# Reading a nanobody interface on pyruvate phosphate dikinase

A tyrosine followed by two leucines stands out on one strand of our target, pyruvate phosphate dikinase (PpdK) from environmental samples. The site also includes glutamates, threonines and stretches of loop.

The target sequence, possibly a single domain: MVFGNMGNDSATGVVFTRNGQNGIKEIEGEYLLNAQGEDVVAGVRTGKEILMLRKDMSKSYNELSNACKKLERHFREPQDIEFTIEQGKFYLLQTRTAKMSAAALIKTSVDMVKEN

The starting nanobody: QVQLVESGGGLVQAGGSLRLSCAASGYGFRILWNGWYRQAPGKERELVAGITVAEGLTYYADSVKGRFTISRDNAKNTVYLQMNSLKPEDTAVYYCAAIVLQGRLLQYWGQGTQVTVSS

Computed backbone of the complex, before any changes:
């Protein structure tokens, strides 16, 4: 659900198209809601698990999920993605080849051959 | 650790202007988004303006649209808030914030700078 014009329509986050530790094909990452008031009291605020974005901003989560699929298909390798959501719209800021553990690299390489 | 330092606050008469600056220092981080928040006595801190670093997309609260402008100098890692046509209701402590990537996603806050607008 997207908050209205109270400044809660925006988020900033990072995602990995596959788990970097074990290589499982699951979106992993973090995000922060830019305008969330309770967060401005503490010193350093840390990100929320990306799956919680589905509850906070379901439409934007769907756009993110679709972007992850497109980028993996295009680059034919897992991607690390930086994004923002502004006024309910998803923006890709940057993408790059994901850093993965040795185990994750092996699993991902095998899996992606099978997927093609 | 990232450190954010605000400057440029002060006392100004209604209709006047102020320019706030927020310089980021530290190591091993990359800023994804900057925001300016304000908090008046007895009120919750509110997001006033925001800007993405990569695309330069901006956000403004309705109460400040047309009067405030957020901008960045990427070379200096500094974000600015130009405040024009100031009103007494703009009186608040203004806080700079940055959402950064530093191993993980983190948000840092400045110490705040007082802006007082007299009628």
């Amino acid at each position: 659900m997207v908050f209205g014009n109270m400044g809660n329509d925006s988020a900033t986050g990072v995602v990995f198209t596959r788990n970097g530790q074990n290589g499982i094909k699951e979106i992993e990452g973090e995000y922060l809601l830019n305008a969330q008031g309770e967060d401005v009291v503490a010193g350093v605020r840390t990100g929320k698990e990306i799956l919680m974005l589905r509850k906070d901003m379901s439409k934007s989560y769907n756009e993110l999920s679709n972007a992850c699929k497109k980028l993996e298909r295009h680059f034919r390798e897992p991607q690390d993605i930086e994004f923002t959501i502004e006024q309910g719209k998803f923006y890709l800021l940057q993408t790059r080849t994901a850093k993965m553990s040795a185990a994750a690299l092996i699993k991902t390489s095998v899996d992606m051959v099978k997927e093609n | 650790q990232v450190q954010l330092v605000e400057s440029g606050g002060g006392l100004v008469q209604a209709g006047g202007s102020l320019r706030l600056s927020c310089a980021a220092s530290g190591y091993g981080f990359r800023i994804l988004w900057n925001g300016w928040y304000r908090q008046a006595p007895g009120k919750e801190r509110e997001l006033v303006a925001g800007i993405t670093v990569a695309e330069g997309l901006t956000y403004y609260a309705d109460s400040v649209k047309g009067r405030f402008t957020i901008s960045r100098d990427n070379a200096k890692n500094t974000v600015y808030l130009q405040m024009n046509s100031l009103k007494p209701e703009d009186t608040a402590v203004y806080y700079c914030a940055a959402i950064v990537l530093q191993g993980r996603l983190l948000q840092y806050w400045g110490q705040g700078t007082q802006v007082t607008v007299s009628s």

All structures and effects here are computed rather than measured, with each effect drawn from a comparison of modelled interfaces. Numbering runs sequentially along each chain and follows no antibody scheme.

Each candidate makes two replacements in the template, the best binder so far. Because they come in pairs, any explanation that singles one out is an inference. CDR1, CDR2 and CDR3 are the nanobody's binding loops.

## Contacts across the three loops

What does R30W+L57A do, with a large ring in CDR1 and a small side chain in CDR2?

Prediction: Affinity decreases. In the template, binder Arg30 forms a salt bridge with target Glu82 and a hydrogen bond with Gln94, although it lies near the target's positive Arg96. Binder Leu57 rests against target Tyr91. Tryptophan lacks the charge and alanine the reach, but the candidate has no reliable pose in which to check either explanation.

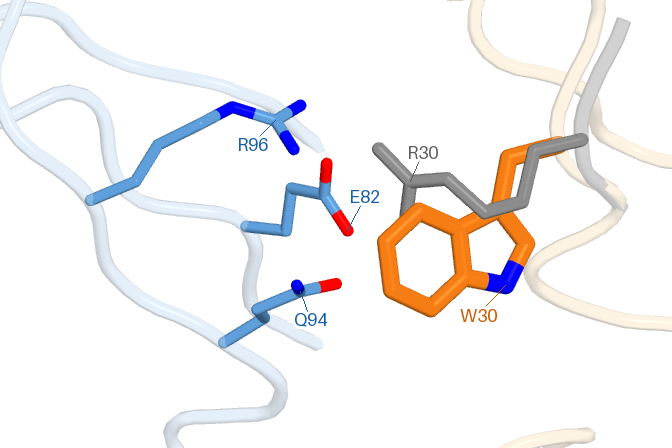
R30W is overlaid on the template's pose near target Glu82, Gln94 and Arg96, with the old side chain gray, the new one orange and target residues blue. Here and below, any dashes link polar atoms that lie close in one sampled model; the text goes by what most predictions agree on, which may be fewer bonds.

How does L32H+L106Q fare, making a leucine polar in both CDR1 and CDR3?

Prediction: Modelled affinity decreases. Binder Leu32 normally meets target Thr12, while binder Leu106 covers target Val44 and Thr46. These methyl-bearing surfaces may prefer nonpolar partners, though the new contacts are uncertain.

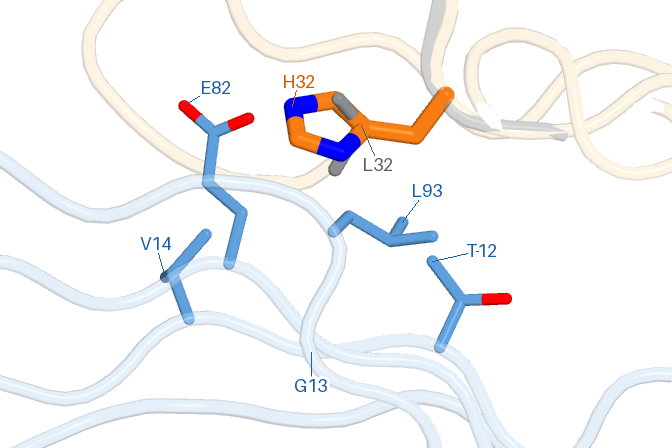
L32H is overlaid on the template's pose near target Thr12, Val14 and Glu82.

What follows from L57I+L106G, in CDR2 and CDR3?

Prediction: Expected affinity decreases, and the binder cannot be placed with confidence. Glycine leaves no side chain for target Val44 and Thr46, while isoleucine changes the branching of the residue that faces target Tyr91. Either could loosen the fit.

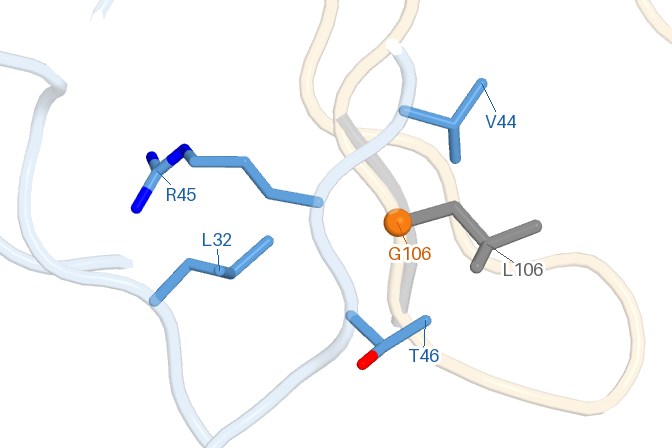
L106G is shown with target Val44, Arg45 and Thr46.

What about L57M+R104P, in the same two loops?

Prediction: Affinity is essentially unchanged, so the template stays. Binder Met57 keeps leucine's contact with target Tyr91. Binder Pro104 only grazes target Glu30, giving up arginine's salt bridge there and its packing on Thr46, while framework Trp109 gains contact with target Gly43. That salt bridge appears dispensable in this pairing.

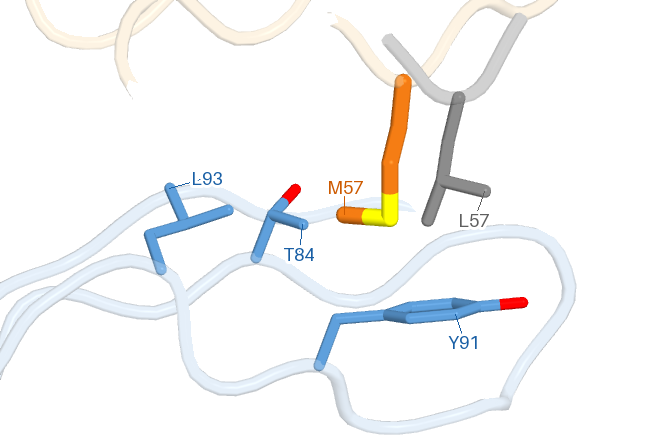
L57M is shown with target Thr84, Tyr91 and Leu93.

How does the binder respond to R30Y+Q107E, in CDR1 and CDR3?

Prediction: Its computed affinity decreases, and no dependable pose emerges. Tyrosine cannot keep the salt bridge to target Glu82. Binder Gln107 packs against target Arg45 and hydrogen-bonds to it, partly backbone to backbone. Glutamate might seem a natural partner for that arginine, but this pair shows no net benefit.

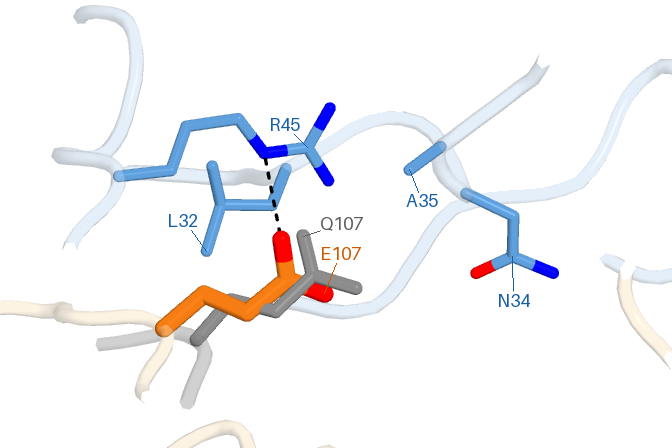
Q107E is shown with target Asn34, Ala35 and Arg45.

## CDR1, CDR2 and the target's acidic strand

What happens with W33R+V53T, in CDR1 and CDR2?

Prediction: Affinity increases, and this candidate becomes the template. Binder Arg33 keeps tryptophan's contact with target Asn34, adds packing on Thr12 and forms a salt bridge with Glu86. Binder position 53 makes no lasting contact before or after, so the new charge pair is the likelier cause.

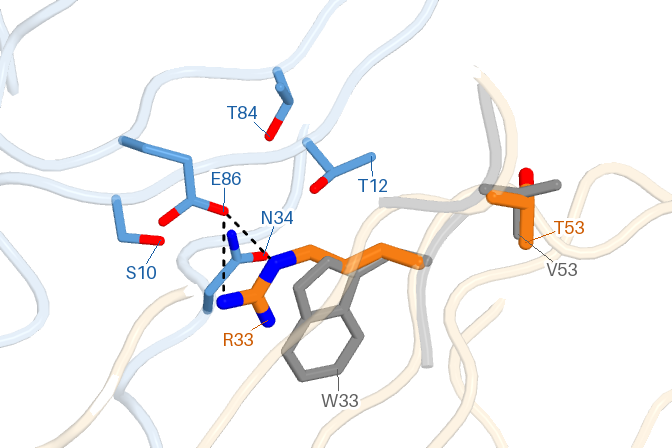
W33R+V53T is shown with target Thr12, Asn34 and Glu86.

Where does R33T+L101W lead, shrinking a CDR1 residue and enlarging one in CDR3?

Prediction: Modelled affinity decreases sharply, leaving the pose unresolved. Threonine cannot reproduce binder Arg33's salt bridge with target Glu86. Tryptophan may also be too bulky where binder Leu101 meets target Val14.

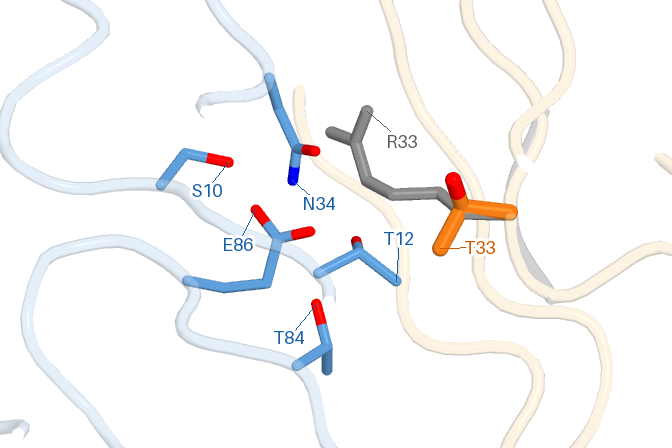
R33T is overlaid on the template's pose near target Thr12, Asn34 and Glu86.

What does G28N+Y59F do, adding a side chain in CDR1 and removing a hydroxyl in CDR2?

Prediction: Expected affinity increases, and both replacements are carried forward. Binder Tyr59 lies against target Gln87, whereas Phe59 packs against target Glu86 and Tyr91. Without its hydroxyl, the ring may settle more easily beside its aromatic neighbour. Neither residue at binder position 28 touches the target steadily.

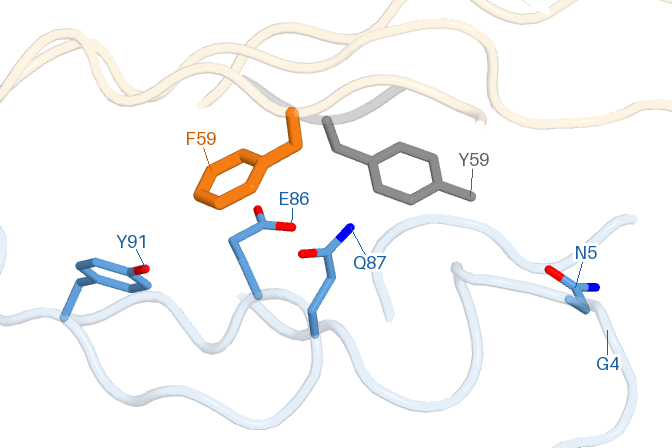
Y59F is shown with target Glu86, Gln87 and Tyr91.

How do the aromatic replacements R30Y+F59W compare with this template?

Prediction: Affinity decreases. Binder Tyr30 exchanges the salt bridge with target Glu82 for a hydrogen bond and packing. Binder Trp59 keeps target Glu86 but loses Tyr91, perhaps because the larger ring fits poorly. Binder Arg33 and Tyr37 lose contacts with target Asn34, although binder Leu32 picks up target Glu82 and Arg33 picks up target Thr12.

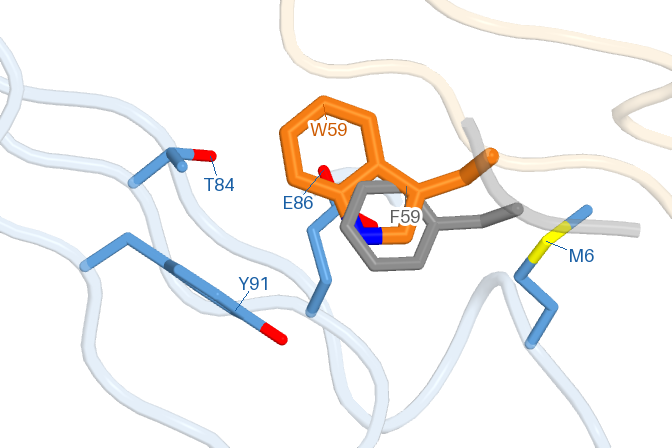
F59W is shown with target Met6, Glu86 and Tyr91.

What if the same CDR1 tyrosine has another CDR2 partner, in R30Y+E55L?

Prediction: Computed affinity increases, giving a new template. Binder Tyr30 again packs against and hydrogen-bonds to target Glu82, removing a positive charge near target Arg96. Binder Glu55 only brushes target Leu92, but Leu55 sits against target Leu93, and binder Arg33 gains contact with target Thr12. Less repulsion and more nonpolar contact may both contribute.

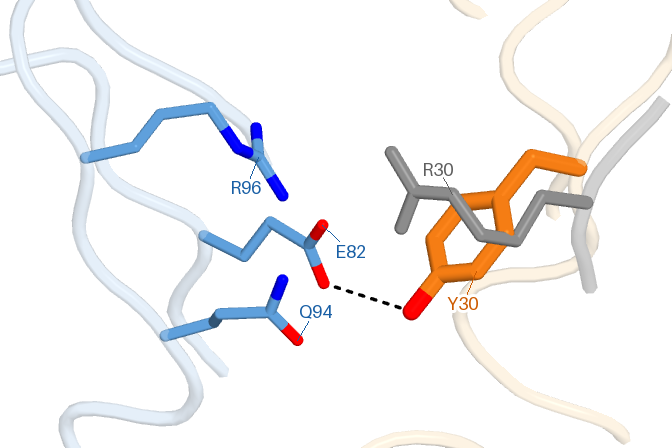
R30Y is shown with target Glu82, Gln94 and Arg96.

What comes of N28T+F59Y, which returns the hydroxyl to the CDR2 ring?

Prediction: There is a large decrease in modelled affinity. Binder Tyr59 merely skims target Gly7, Glu86 and Gln87, losing phenylalanine's packing against Glu86 and Tyr91. Binder position 28 still has no steady partner, which points to the ring as the likelier cause.

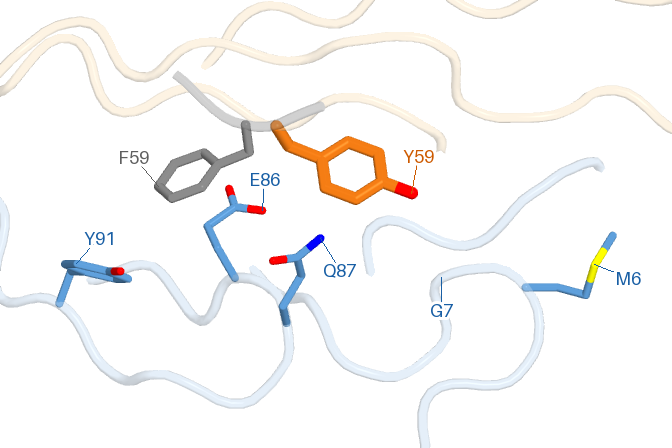
F59Y is shown with target Gly7, Glu86, Gln87 and Tyr91.

How does R33Y+L57T fare, placing hydroxyls in CDR1 and CDR2?

Prediction: Affinity decreases greatly. The pair removes the charge that meets target Glu86 and shortens the side chain facing target Tyr91. Both losses could matter, but the candidate's placement is too uncertain to tell.

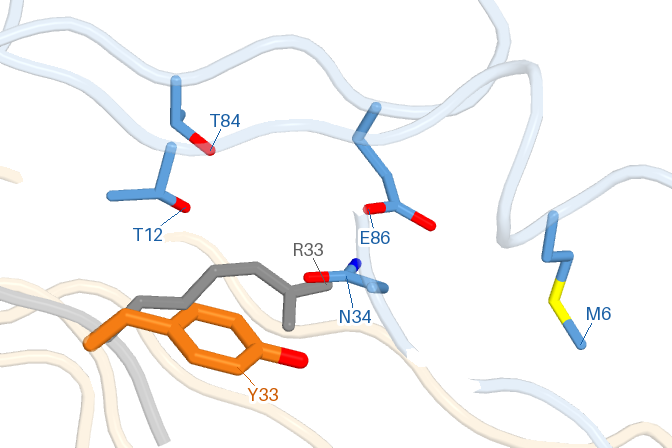
R33Y is shown with target Thr12, Asn34 and Glu86.

## Packing along the strands and their edges

What is the effect of L32Q+R104L, in CDR1 and CDR3?

Prediction: Expected affinity decreases steeply, with no trustworthy pose. Binder Arg104 forms a salt bridge with target Glu30, touches Thr46 and hydrogen-bonds to the Gly47 backbone. Since proline is tolerated there in an earlier pairing, suspicion also falls on making binder Leu32 polar beside target Thr12.

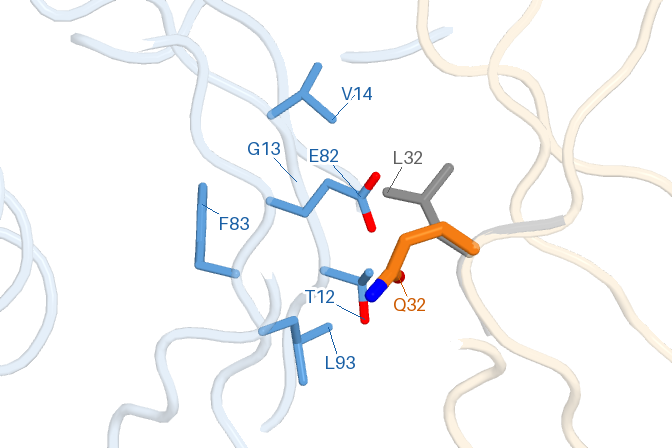
L32Q is overlaid on the template's pose near target Thr12, Val14 and Glu82.

What happens when Y30R+F59Y restores two starting residues?

Prediction: Affinity decreases. Binder Arg30 recovers its salt bridge with target Glu82, along with its proximity to Arg96, while binder Tyr59 loses target Tyr91 and scarcely reaches Glu86 and Gln87. New contacts elsewhere, including binder Tyr37 on target Ala35 and binder Leu101 on target Val14, apparently do not compensate.

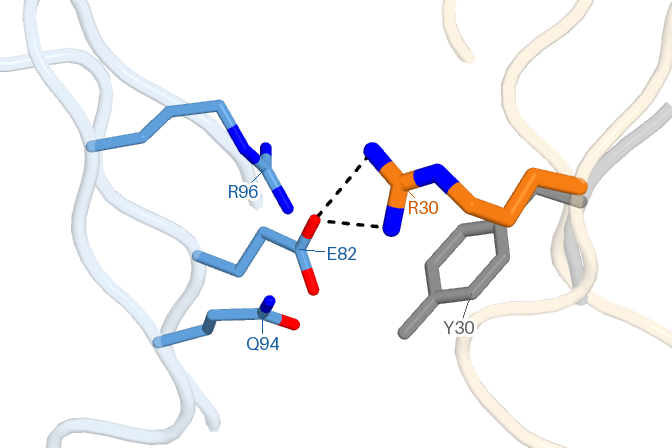
Y30R is shown with target Glu82, Gln94 and Arg96.

How does T52V+L55S perform, moving a hydroxyl within CDR2?

Prediction: A large decrease in computed affinity follows. Binder Val52 keeps threonine's contacts with target Thr84 and Leu93. However, binder Ser55 hardly reaches Leu93, binder Ala54 loses it, and binder Tyr30 disengages from target Glu82. Leucine at 55 may therefore support packing beyond its own contact.

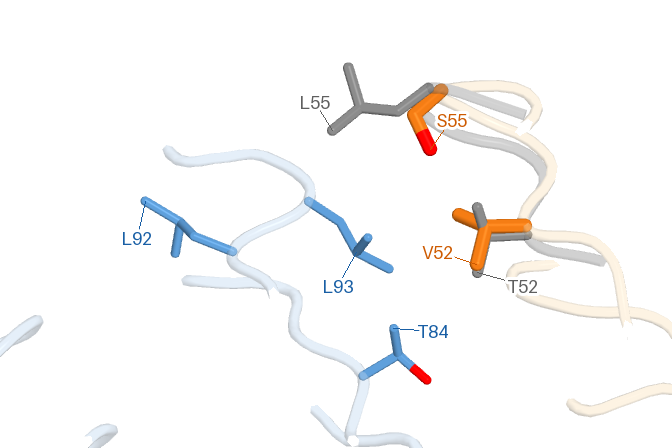
T52V+L55S is shown with target Thr84, Leu92 and Leu93.

And L55T+F59P, also within CDR2?

Prediction: Modelled affinity decreases. Binder Thr55 still meets target Leu93, but binder Pro59 retains only target Glu86, losing Tyr91. Binder Tyr30 lets go of target Glu82, while binder Leu101 gains target Val14. The missing aromatic ring or proline's constrained backbone could be responsible.

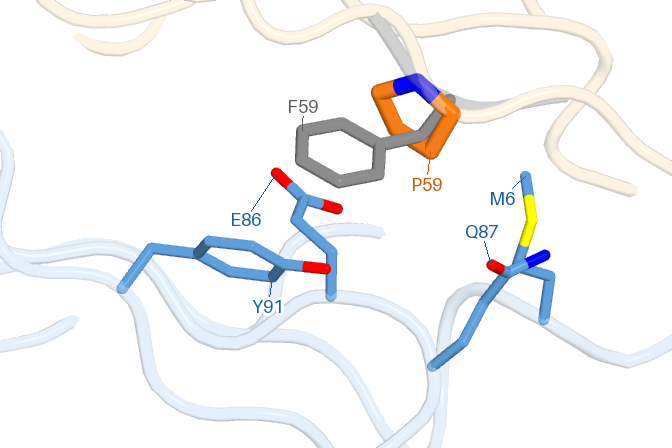
F59P is shown with target Glu86, Gln87 and Tyr91.

What does T52D+L105I bring to CDR2 and CDR3?

Prediction: Affinity decreases markedly. Binder Asp52 keeps target Leu93 but loses Thr84, and its charge may be unwelcome near an acidic strand. Binder Ile105 preserves the backbone hydrogen bonds to target Glu30 and Gly47, yet trades packing on Tyr31 for Gly13 and Val14. Binder Tyr30 and Arg33 also lose target Glu82 and Asn34, respectively.

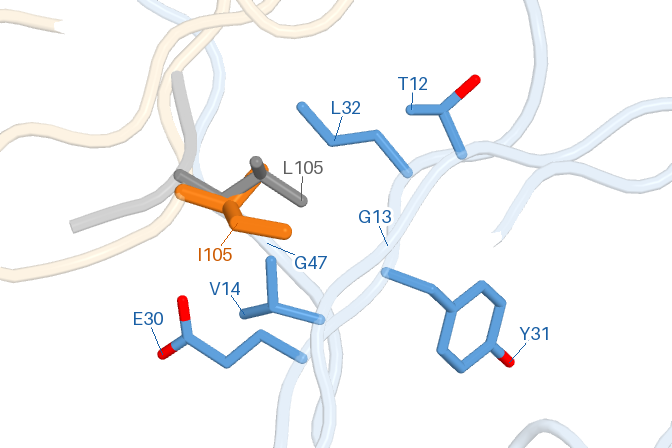
L105I is shown with target Gly13, Val14, Glu30 and Tyr31.

## CDR1 and its polar partners

What results from Y30F+R33Y, both in CDR1?

Prediction: Expected affinity decreases strongly. Without the hydroxyl, binder Phe30 loses the hydrogen bond to target Glu82 and only grazes it and Gln94. Binder Tyr33 still covers target Thr12 and Asn34 but forms no salt bridge with Glu86, and framework Arg45 loses target Val40. Bulk alone seems a poor substitute for these polar interactions.

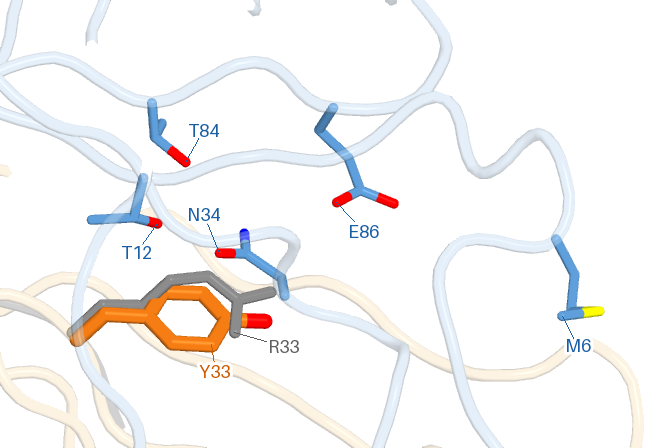
R33Y is shown with target Met6, Thr12, Asn34 and Glu86.

How does R33I+Y108F fare, making CDR1 and CDR3 less polar?

Prediction: Computed affinity decreases substantially, and the pose is uncertain. Phenylalanine retains the ring that binder Tyr108 rests on target Val44, whereas isoleucine has no charge for target Glu86. Losing arginine is thus the more plausible cause.

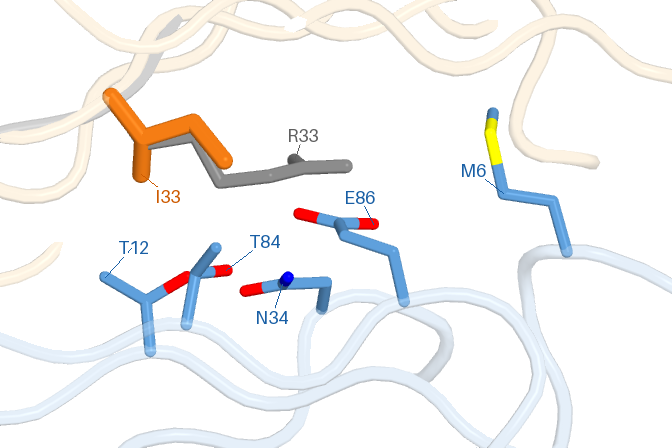
R33I is overlaid on the template's pose near target Thr12, Asn34 and Glu86.

## The whole interface

The best design carries G28N+R30Y+W33R+V53T+E55L+Y59F. Its predicted affinity is far higher than the starting nanobody's, and its interface is modelled with confidence.

Its sequence: QVQLVESGGGLVQAGGSLRLSCAASGYNFYILRNGWYRQAPGKERELVAGITTALGLTFYADSVKGRFTISRDNAKNTVYLQMNSLKPEDTAVYYCAAIVLQGRLLQYWGQGTQVTVSS

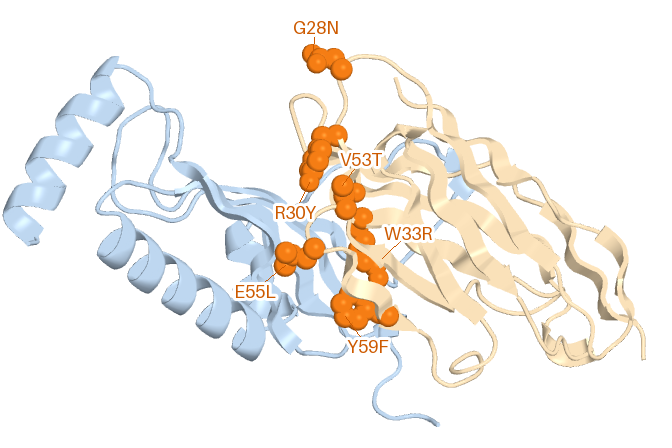
The final complex shows the target in pale blue and the binder in pale orange, with side chains that differ from the start as orange spheres.

Against this target, the predictions favor polar partners for the acidic strand: binder Arg33 for target Glu86, and binder Tyr30 for target Glu82. Every candidate that replaces Arg33 fares far worse, though always alongside another change. Tyr30 depends on context, appearing in an improvement only together with Leu55.

Nearby, they favor nonpolar packing, with binder Leu55 on target Leu93, binder Leu57 and Phe59 on target Tyr91, and binder Leu32 on target Thr12. In CDR3, Leu105 and Gln107 supply backbone hydrogen bonds, while Leu106 and Tyr108 cover target Val44. Binder positions 28 and 53 show no direct role.

The binder replacements to avoid, judging from these pairs, are polar residues at 32, aspartate at 52, small polar residues at 55, glycine or glutamine at 106, and tyrosine, tryptophan or proline in place of Phe59.